# A nanobody against a Carnobacterium acyl-CoA thioester hydrolase

The starting design is a 113-residue nanobody set against a largely helical surface of a YbgC/YbaW family acyl-CoA thioester hydrolase from Carnobacterium.

Target sequence: MKLEPYYRKVFFYETDQMGIVHHSNVIRWFEEARFDLLDQLGYGSGFLEEEGLGSPVLDVACQYKTMVRFNDELTIRIGVKSNSSARLTFNYLVLHGDKIAASGETTHCFINKAGKIISLKRQYPVLYQTLEQLKEENK

Starting nanobody: DVQLVESGGGLVQPGGSLRLSCAASESLFRARYFAWYRQGPGEQRELVAVILRNGYLIYADSVKGRFTISRDNAKNMVYLLMSNLRPEDTAVYYCNRDNGEPWGQGTQVTVSS

Co-folded model of the target and the binder:
């Protein structure tokens, strides 16, 4: 497999007066990791624009385990937790060195320009099968 | 745009091997993926194997461990190595890419004792 985890540093604007990352930024990091994965697969933001698709977030969960600070170097691992014709759930681990700093999940659907939910299995079968295999590899 | 030509099919006994080839008329670099499909008698076309641009591989459960997809960008070729063939692998095999129509004529693979 040729997929890389998402690497980033904590930026100054992401921290509060106490020098600790504001909790909301972790959810933004989930989005960064998700689009990085999709970009590696060829299904990034350019694909969504070309096809006229949106991928709204239906649910977000995050658990905070250790504090992270400005300049901390993070590895964010993303996997496919569940995949169906209508919904896709990713899970995330935010790693700082050997420690888990945060974990979470996001759930999505795909919509066309008319706002109707589409079936990935029917309309994008290769993408659907890619997500299925990523799910199996995440077990 | 891109013309894809399948070859390498034939008659083989159960347990045998074949290598299918797919020749592209243009560079493979811009496609998000290349894939092999198959269609048995009276069946719908089904996905068999995929190679994404970044080299990630996807296989149908029915062929995992027996089939290998690969590509040679210098030659604009995509391959399907089929091993330990079974009668249920009998089908016309097609290669295609993302946004790829029309389909080629395919190459017949027949597995019989």
């Amino acid at each position: 497999m040729k997929l890389e985890p998402y690497y980033r540093k904590v930026f100054f604007y992401e921290t509060d007066q106490m020098g600790i990352v504001h909790h909301s930024n972790v959810i933004r990091w989930f989005e960064e990791a998700r689009f990085d994965l999709l970009d590696q697969l060829g299904y990034g933001s350019g694909f969504l624009e070309e096809e006229g698709l949106g991928s709204p977030v239906l649910d977000v969960a995050c658990q905070y385990k250790t504090m992270v600070r400005f300049n901390d170097e993070l590895t964010i691992r993303i996997g496919v937790k569940s995949n169906s014709s209508a919904r896709l759930t990713f899970n995330y681990l935010v790693l700082h060195g050997d420690k888990i700093a945060a974990s979470g999940e996001t759930t999505h659907c795909f919509i066309n320009k008319a706002g109707k939910i589409i079936s990935l299995k029917r309309q994008y079968p290769v993408l659907y099968q890619t997500l299925e295999q990523l799910k199996e590899e995440n077990k | 745009d891109v013309q894809l030509v399948e070859s390498g099919g034939g008659l083989v006994q159960p347990g045998g091997s074949l290598r299918l080839s797919c020749a592209a008329s243009e560079s493979l670099f811009r496609a998000r993926y290349f894939a092999w499909y198959r269609q048995g008698p009276g069946e719908q076309r089904e996905l068999v194997a995929v190679i994404l641009r970044n080299g990630y591989l996807i296989y149908a459960d029915s062929v995992k461990g027996r089939f290998t997809i690969s590509r040679d960008n210098a030659k604009n070729m995509v391959y399907l190595l089929m091993s330990n063939l079974r009668p249920e692998d009998t089908a016309v095999y097609y290669c295609n890419r993302d946004n790829g129509e029309p389909w080629g004529q395919g190459t017949q693979v027949t597995v019989s004792s």

Numbering runs sequentially along each chain, without an antibody scheme. In the nanobody's CDR1, R32 lies against target G42, Y43 and F47 and forms a salt bridge with E50. Nanobody Y33, V50 and framework L47 gather around target V126. In CDR2, L52 and N54 meet target L41 and Q40, while residues 56 to 59 follow the target helix bearing Q129, T130, Q133 and E137.

All structures and binding changes here come from computer prediction, not from experiment. Each variant is compared with the working design, the best one up to that point.

## CDR1 and the target's G42–Y43 loop

Problem: What does Y33->P do in CDR1?

Solution: It is predicted to boost binding, and it joins the working design. The tyrosine rests on target V126, whereas proline settles against G42 and Y43, taking over from nanobody R32 as the pose shifts. In CDR2, N54 loses a hydrogen bond to target Q40, but L52 reaches T130, and R53 gains a salt bridge and a hydrogen bond with D39. The compact ring probably allows this closer fit for R53.

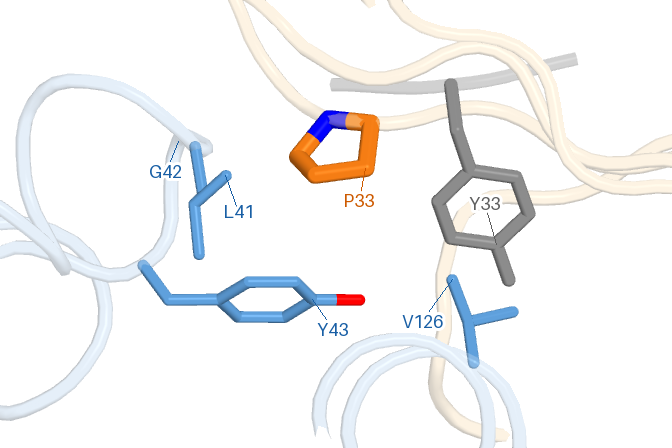
Y33->P near target L41, G42, Y43 and V126, with the old side chain gray, the new one orange and target residues blue. Throughout, dashed lines are the polar contacts of just the one model drawn; the text goes by what most predictions agree on, which may be fewer bonds.

Problem: How does P33->G fare at the same position?

Solution: The modelled interaction gets much weaker, so proline stays. Glycine makes no steady contact, and nanobody R32 returns to target G42 and Y43. Nanobody R53 loses its salt bridge with D39 and its hold on L41. Smallness alone is evidently not enough; proline's packing surface and rigidity may both matter.

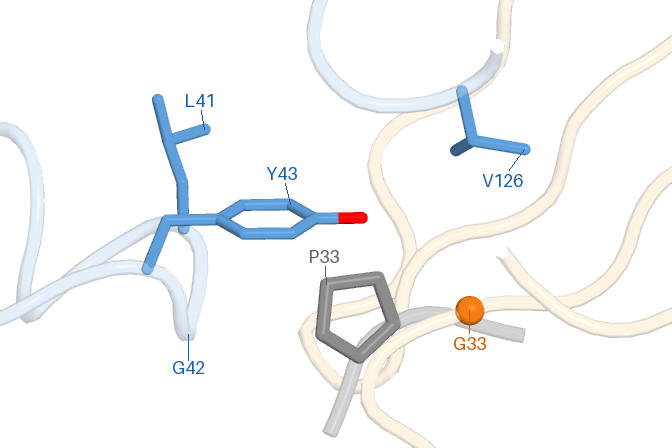
P33->G beside target L41, G42, Y43 and V126.

## CDR3 and the surface around target V126

Problem: What follows from reversing a CDR3 charge with R97->E?

Solution: The mutation is predicted to stabilize the complex and is carried forward. Arginine forms a salt bridge with target E50, while glutamate has no lasting partner on the target. Nearby, nanobody N99 gains a hydrogen bond to target E51. The loop may sit more comfortably, but the contacts do not fully explain why giving up a salt bridge helps.

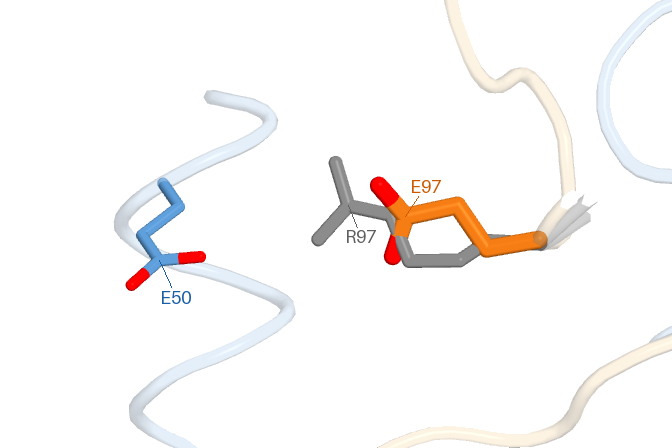
R97->E with target E50.

Problem: What is the effect of A35->R, at the end of CDR1?

Solution: It is predicted to diminish binding sharply and is dropped. Alanine only grazes target V126, and with arginine the nanobody cannot be placed with confidence. A long, charged side chain plausibly has no room beside this nonpolar spot.

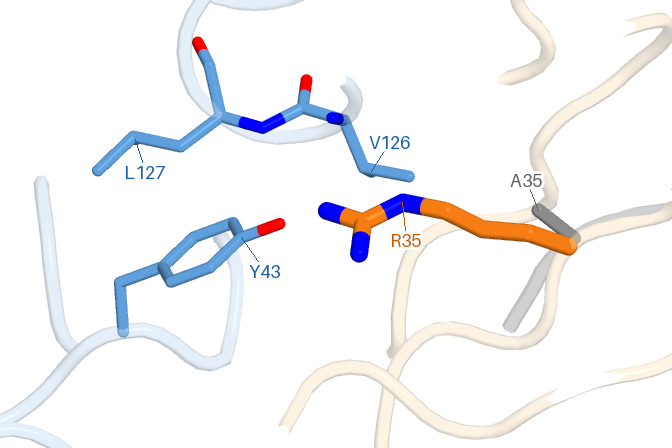
A35->R laid onto the earlier design's pose, with target Y43, V126 and L127.

Problem: How does the complex respond to D98->I in CDR3?

Solution: The modelled interaction weakens greatly, and aspartate is retained. Nanobody D98 nestles against target Y43, Y124 and V126, hydrogen bonding to Y43 and to the backbone of V126 and L127. Isoleucine's side chain can make none of these bonds, and the variant has no reliable pose.

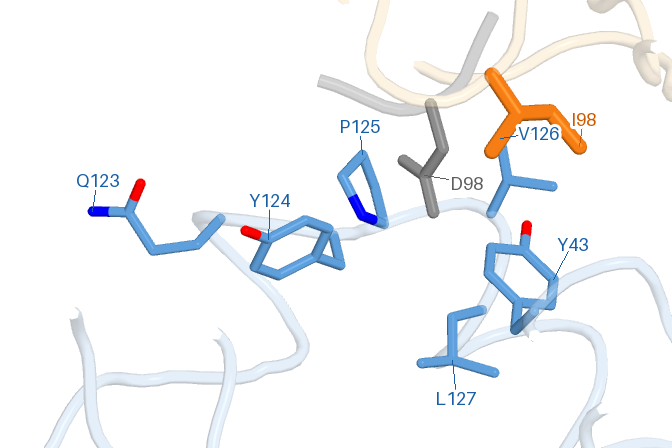
D98->I among target Y43 and Q123 to L127.

Problem: And D98->L?

Solution: This too is predicted to destabilize the complex severely, and it is discarded. Leucine is close to aspartate in shape but has no oxygens to offer target Y43 or the backbone. Its pose is also uncertain, which suggests that filling the space cannot replace the polar bonds.

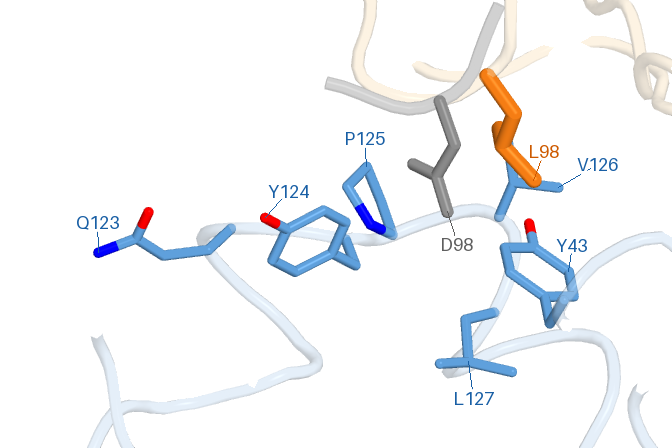
D98->L laid onto the earlier design's pose, with target Y43 and Q123 to L127.

## CDR2 and CDR1 around target L41

Problem: What happens with N54->S in CDR2?

Solution: Predicted binding diminishes, so asparagine remains. Both residues make a backbone-to-backbone hydrogen bond with target Q40, but only asparagine also packs against it. Neighboring nanobody R53 loses its backbone bond and packing with target L41. The longer side chain may help seat the whole turn.

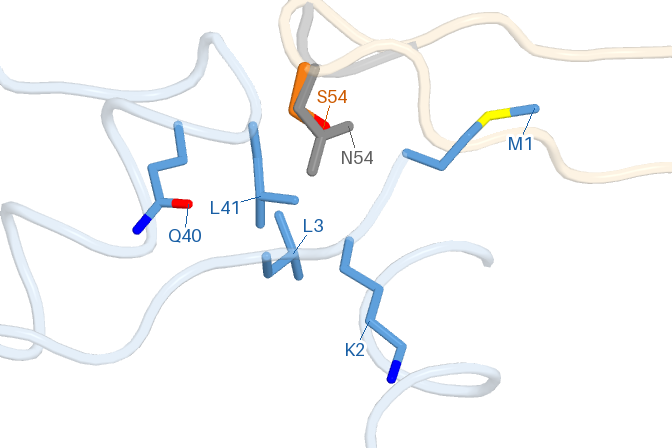
N54->S near target M1, K2, L3, Q40 and L41.

Problem: What does the isomer swap L52->I do in CDR2?

Solution: The modelled interaction gets weaker, and the swap is not kept. Leucine touches target M1 and T130, isoleucine only T130. Nanobody R53 and N54 also lose their backbone bonds to target L41 and Q40. Branching nearer the main chain probably nudges the turn out of line.

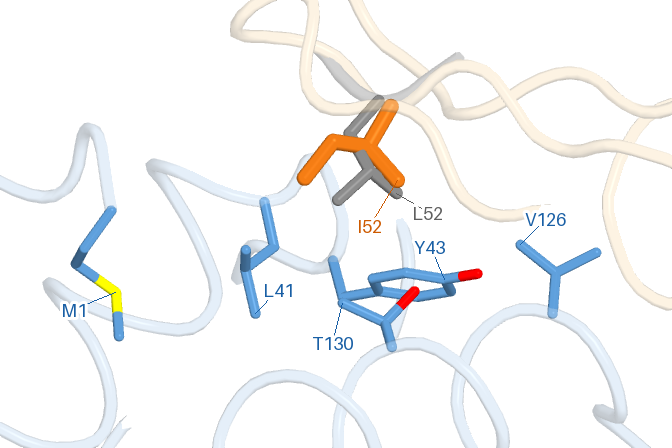
L52->I with target M1, L41, Y43, V126 and T130.

Problem: How does P33->W play out in CDR1?

Solution: A large loss of binding is predicted, leaving proline in place. Tryptophan hydrogen bonds to target Y43 and leans on V126, as the original tyrosine does. The pose shifts: nanobody R32 moves back onto G42 and Y43, L52 trades T130 for L41, and R53 lets go of D39. Tyrosine, glycine and tryptophan all lack the R53–D39 salt bridge, suggesting that proline acts partly by positioning CDR2.

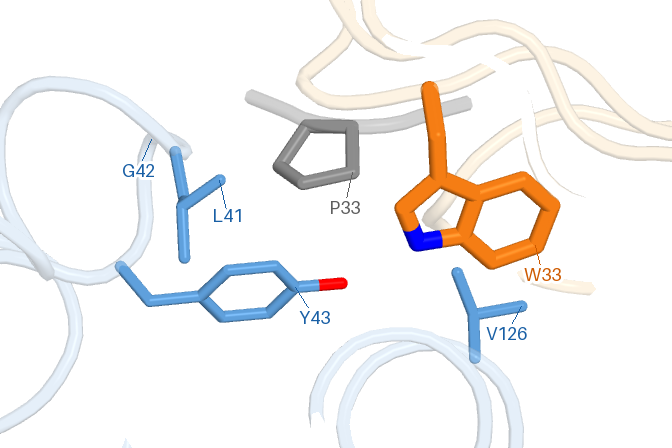
P33->W beside target L41, G42, Y43 and V126.

Problem: What comes of L52->F?

Solution: It is predicted to destabilize the complex markedly, so leucine stays. Phenylalanine keeps target T130 and exchanges M1 for L41. Nanobody P33 slips off G42 and touches V126, and R53 loses both links to D39. Taken with isoleucine, this implies that the site needs leucine's shape as well as its nonpolar character.

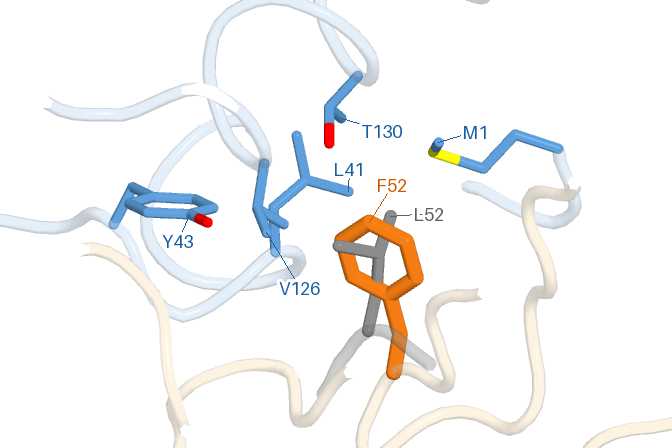
L52->F with target M1, L41, Y43, V126 and T130.

## The target's acidic patch and its Y124–E137 stretch

Problem: What if the CDR3 aspartate becomes its amide, D98->N?

Solution: The modelled interaction becomes far weaker, and the mutation is set aside. Asparagine loses the bonds to target Y43, V126 and L127 and merely brushes F47. Nanobody N99 loses its hydrogen bonds to E51 and Y124, and extra CDR2 packing on Q133 and E137 does not compensate. The site likely needs a charged carboxylate, with both oxygens accepting hydrogen bonds.

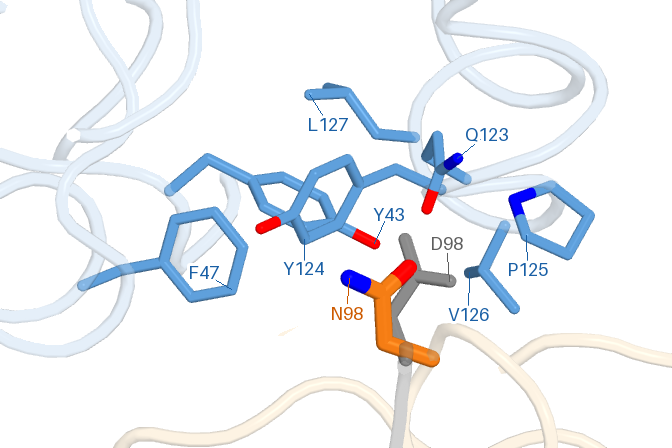
D98->N among target Y43, F47 and Q123 to L127.

Problem: What does R32->K do in CDR1?

Solution: Predicted binding is essentially unchanged, and the working design keeps arginine. Lysine makes the same salt bridge with target E50, so either positive group appears to serve.

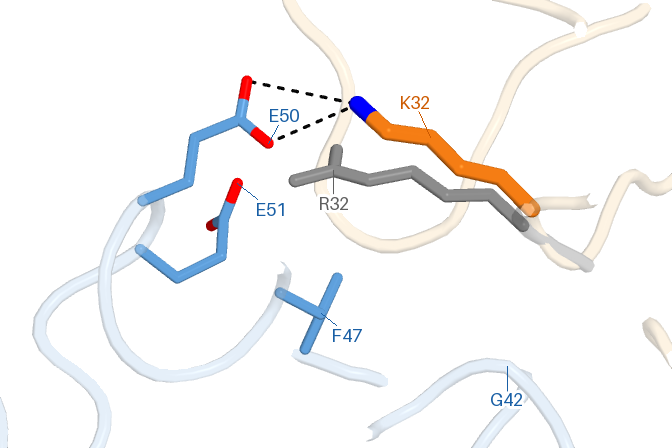
R32->K near target G42, F47, E50 and E51.

Problem: How does shortening a CDR2 side chain with I58->V turn out?

Solution: The modelled interaction gets stronger, and valine enters the working design. By this stage isoleucine packs only on target T130, while valine touches Q129, T130 and Q133. Nanobody L52 adds contacts with L41 and Y43, and Y56 with T130. Removing one carbon seems to let CDR2 lie closer to the target.

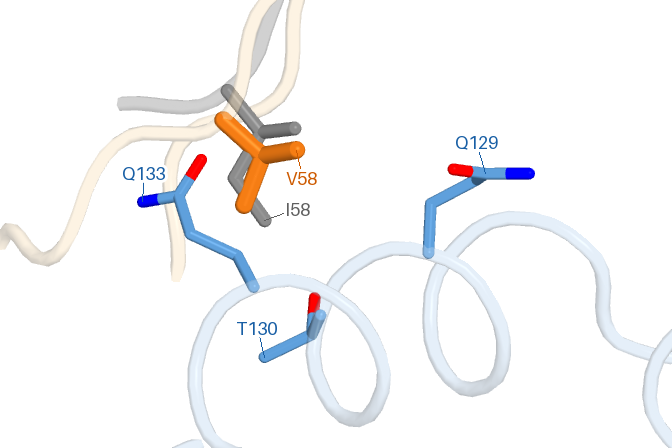
I58->V against target Q129, T130 and Q133.

Problem: With valine in place, what does D98->T do?

Solution: It is predicted to diminish binding greatly and is rejected. No dependable pose emerges. Threonine's short, neutral hydroxyl presumably cannot span target Y43 and the V126–L127 backbone as aspartate does.

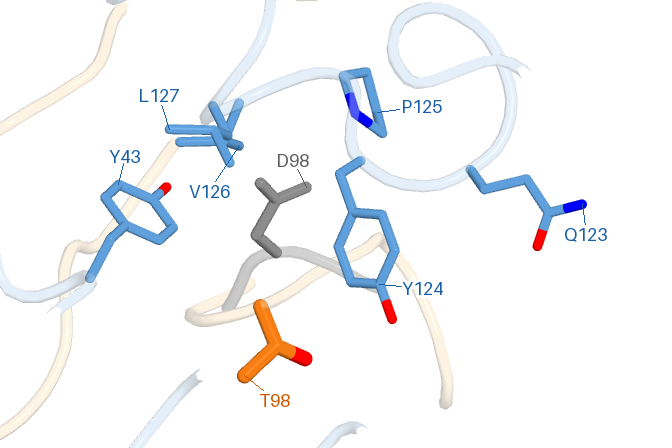
D98->T among target Y43 and Q123 to L127.

Problem: How about an aromatic ring there, D98->F?

Solution: The complex is predicted to be strongly destabilized, so aspartate remains. Although target Y43 and Y124 are aromatic neighbors, the variant cannot be positioned confidently. Like the other replacements, phenylalanine lacks the carboxylate that seems to anchor CDR3.

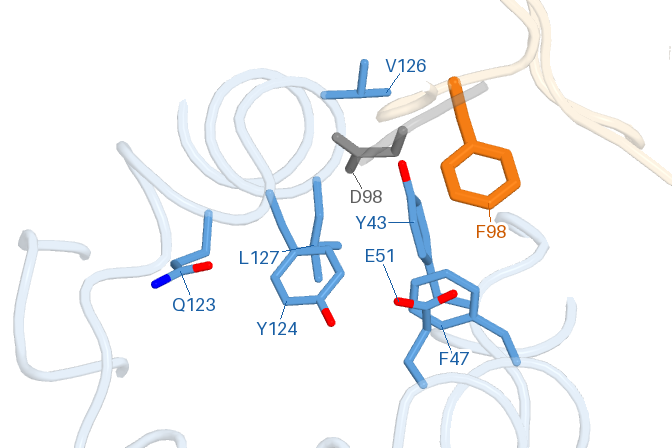
D98->F with target Y43, F47, E51, Q123, Y124, V126 and L127.

Problem: What does R32->K do in the design that carries V58?

Solution: Again the modelled interaction is about the same, and arginine is retained. Arginine now bridges target E50 and E51, while lysine reaches only E50. The second bridge apparently adds little.

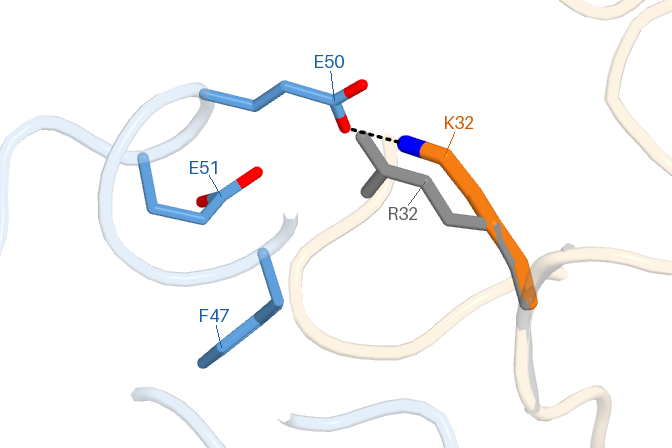
R32->K near target F47, E50 and E51.

## The whole interface

The best design carries Y33->P/I58->V/R97->E. It is predicted to bind far more strongly than the starting nanobody, and its interface is modelled with confidence.

Final nanobody: DVQLVESGGGLVQPGGSLRLSCAASESLFRARPFAWYRQGPGEQRELVAVILRNGYLVYADSVKGRFTISRDNAKNMVYLLMSNLRPEDTAVYYCNEDNGEPWGQGTQVTVSS

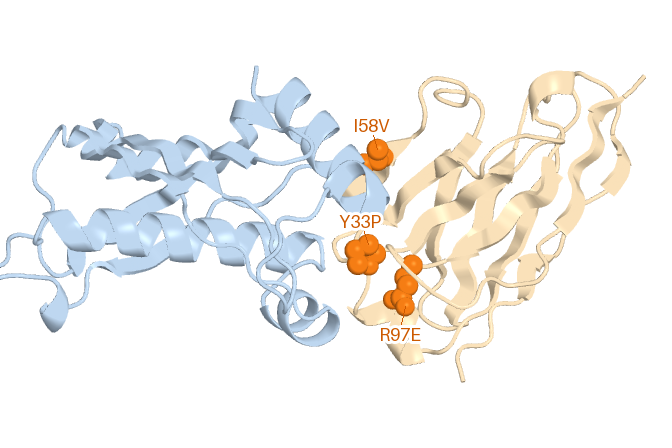
The whole final complex, with the target pale blue, the nanobody pale orange and the side chains that differ from the start as orange spheres.

The predictions favor aspartate at nanobody position 98, bonded to target Y43 and the V126–L127 backbone, and proline at 33, against G42 and Y43. In CDR2 they favor leucine at 52 and asparagine at 54, flanking R53 as it pairs with target D39, and a compact valine at 58 on the Q129–Q133 helix. Either arginine or lysine at 32 suits target E50, while glutamate is preferred to arginine at 97. Nanobody L47, V50, Y56 and N99 supply further contacts, though no variant tests them.

The predictions argue against neutral replacements at 98, glycine or large aromatics at 33, arginine at 35, isoleucine or phenylalanine at 52, and serine at 54.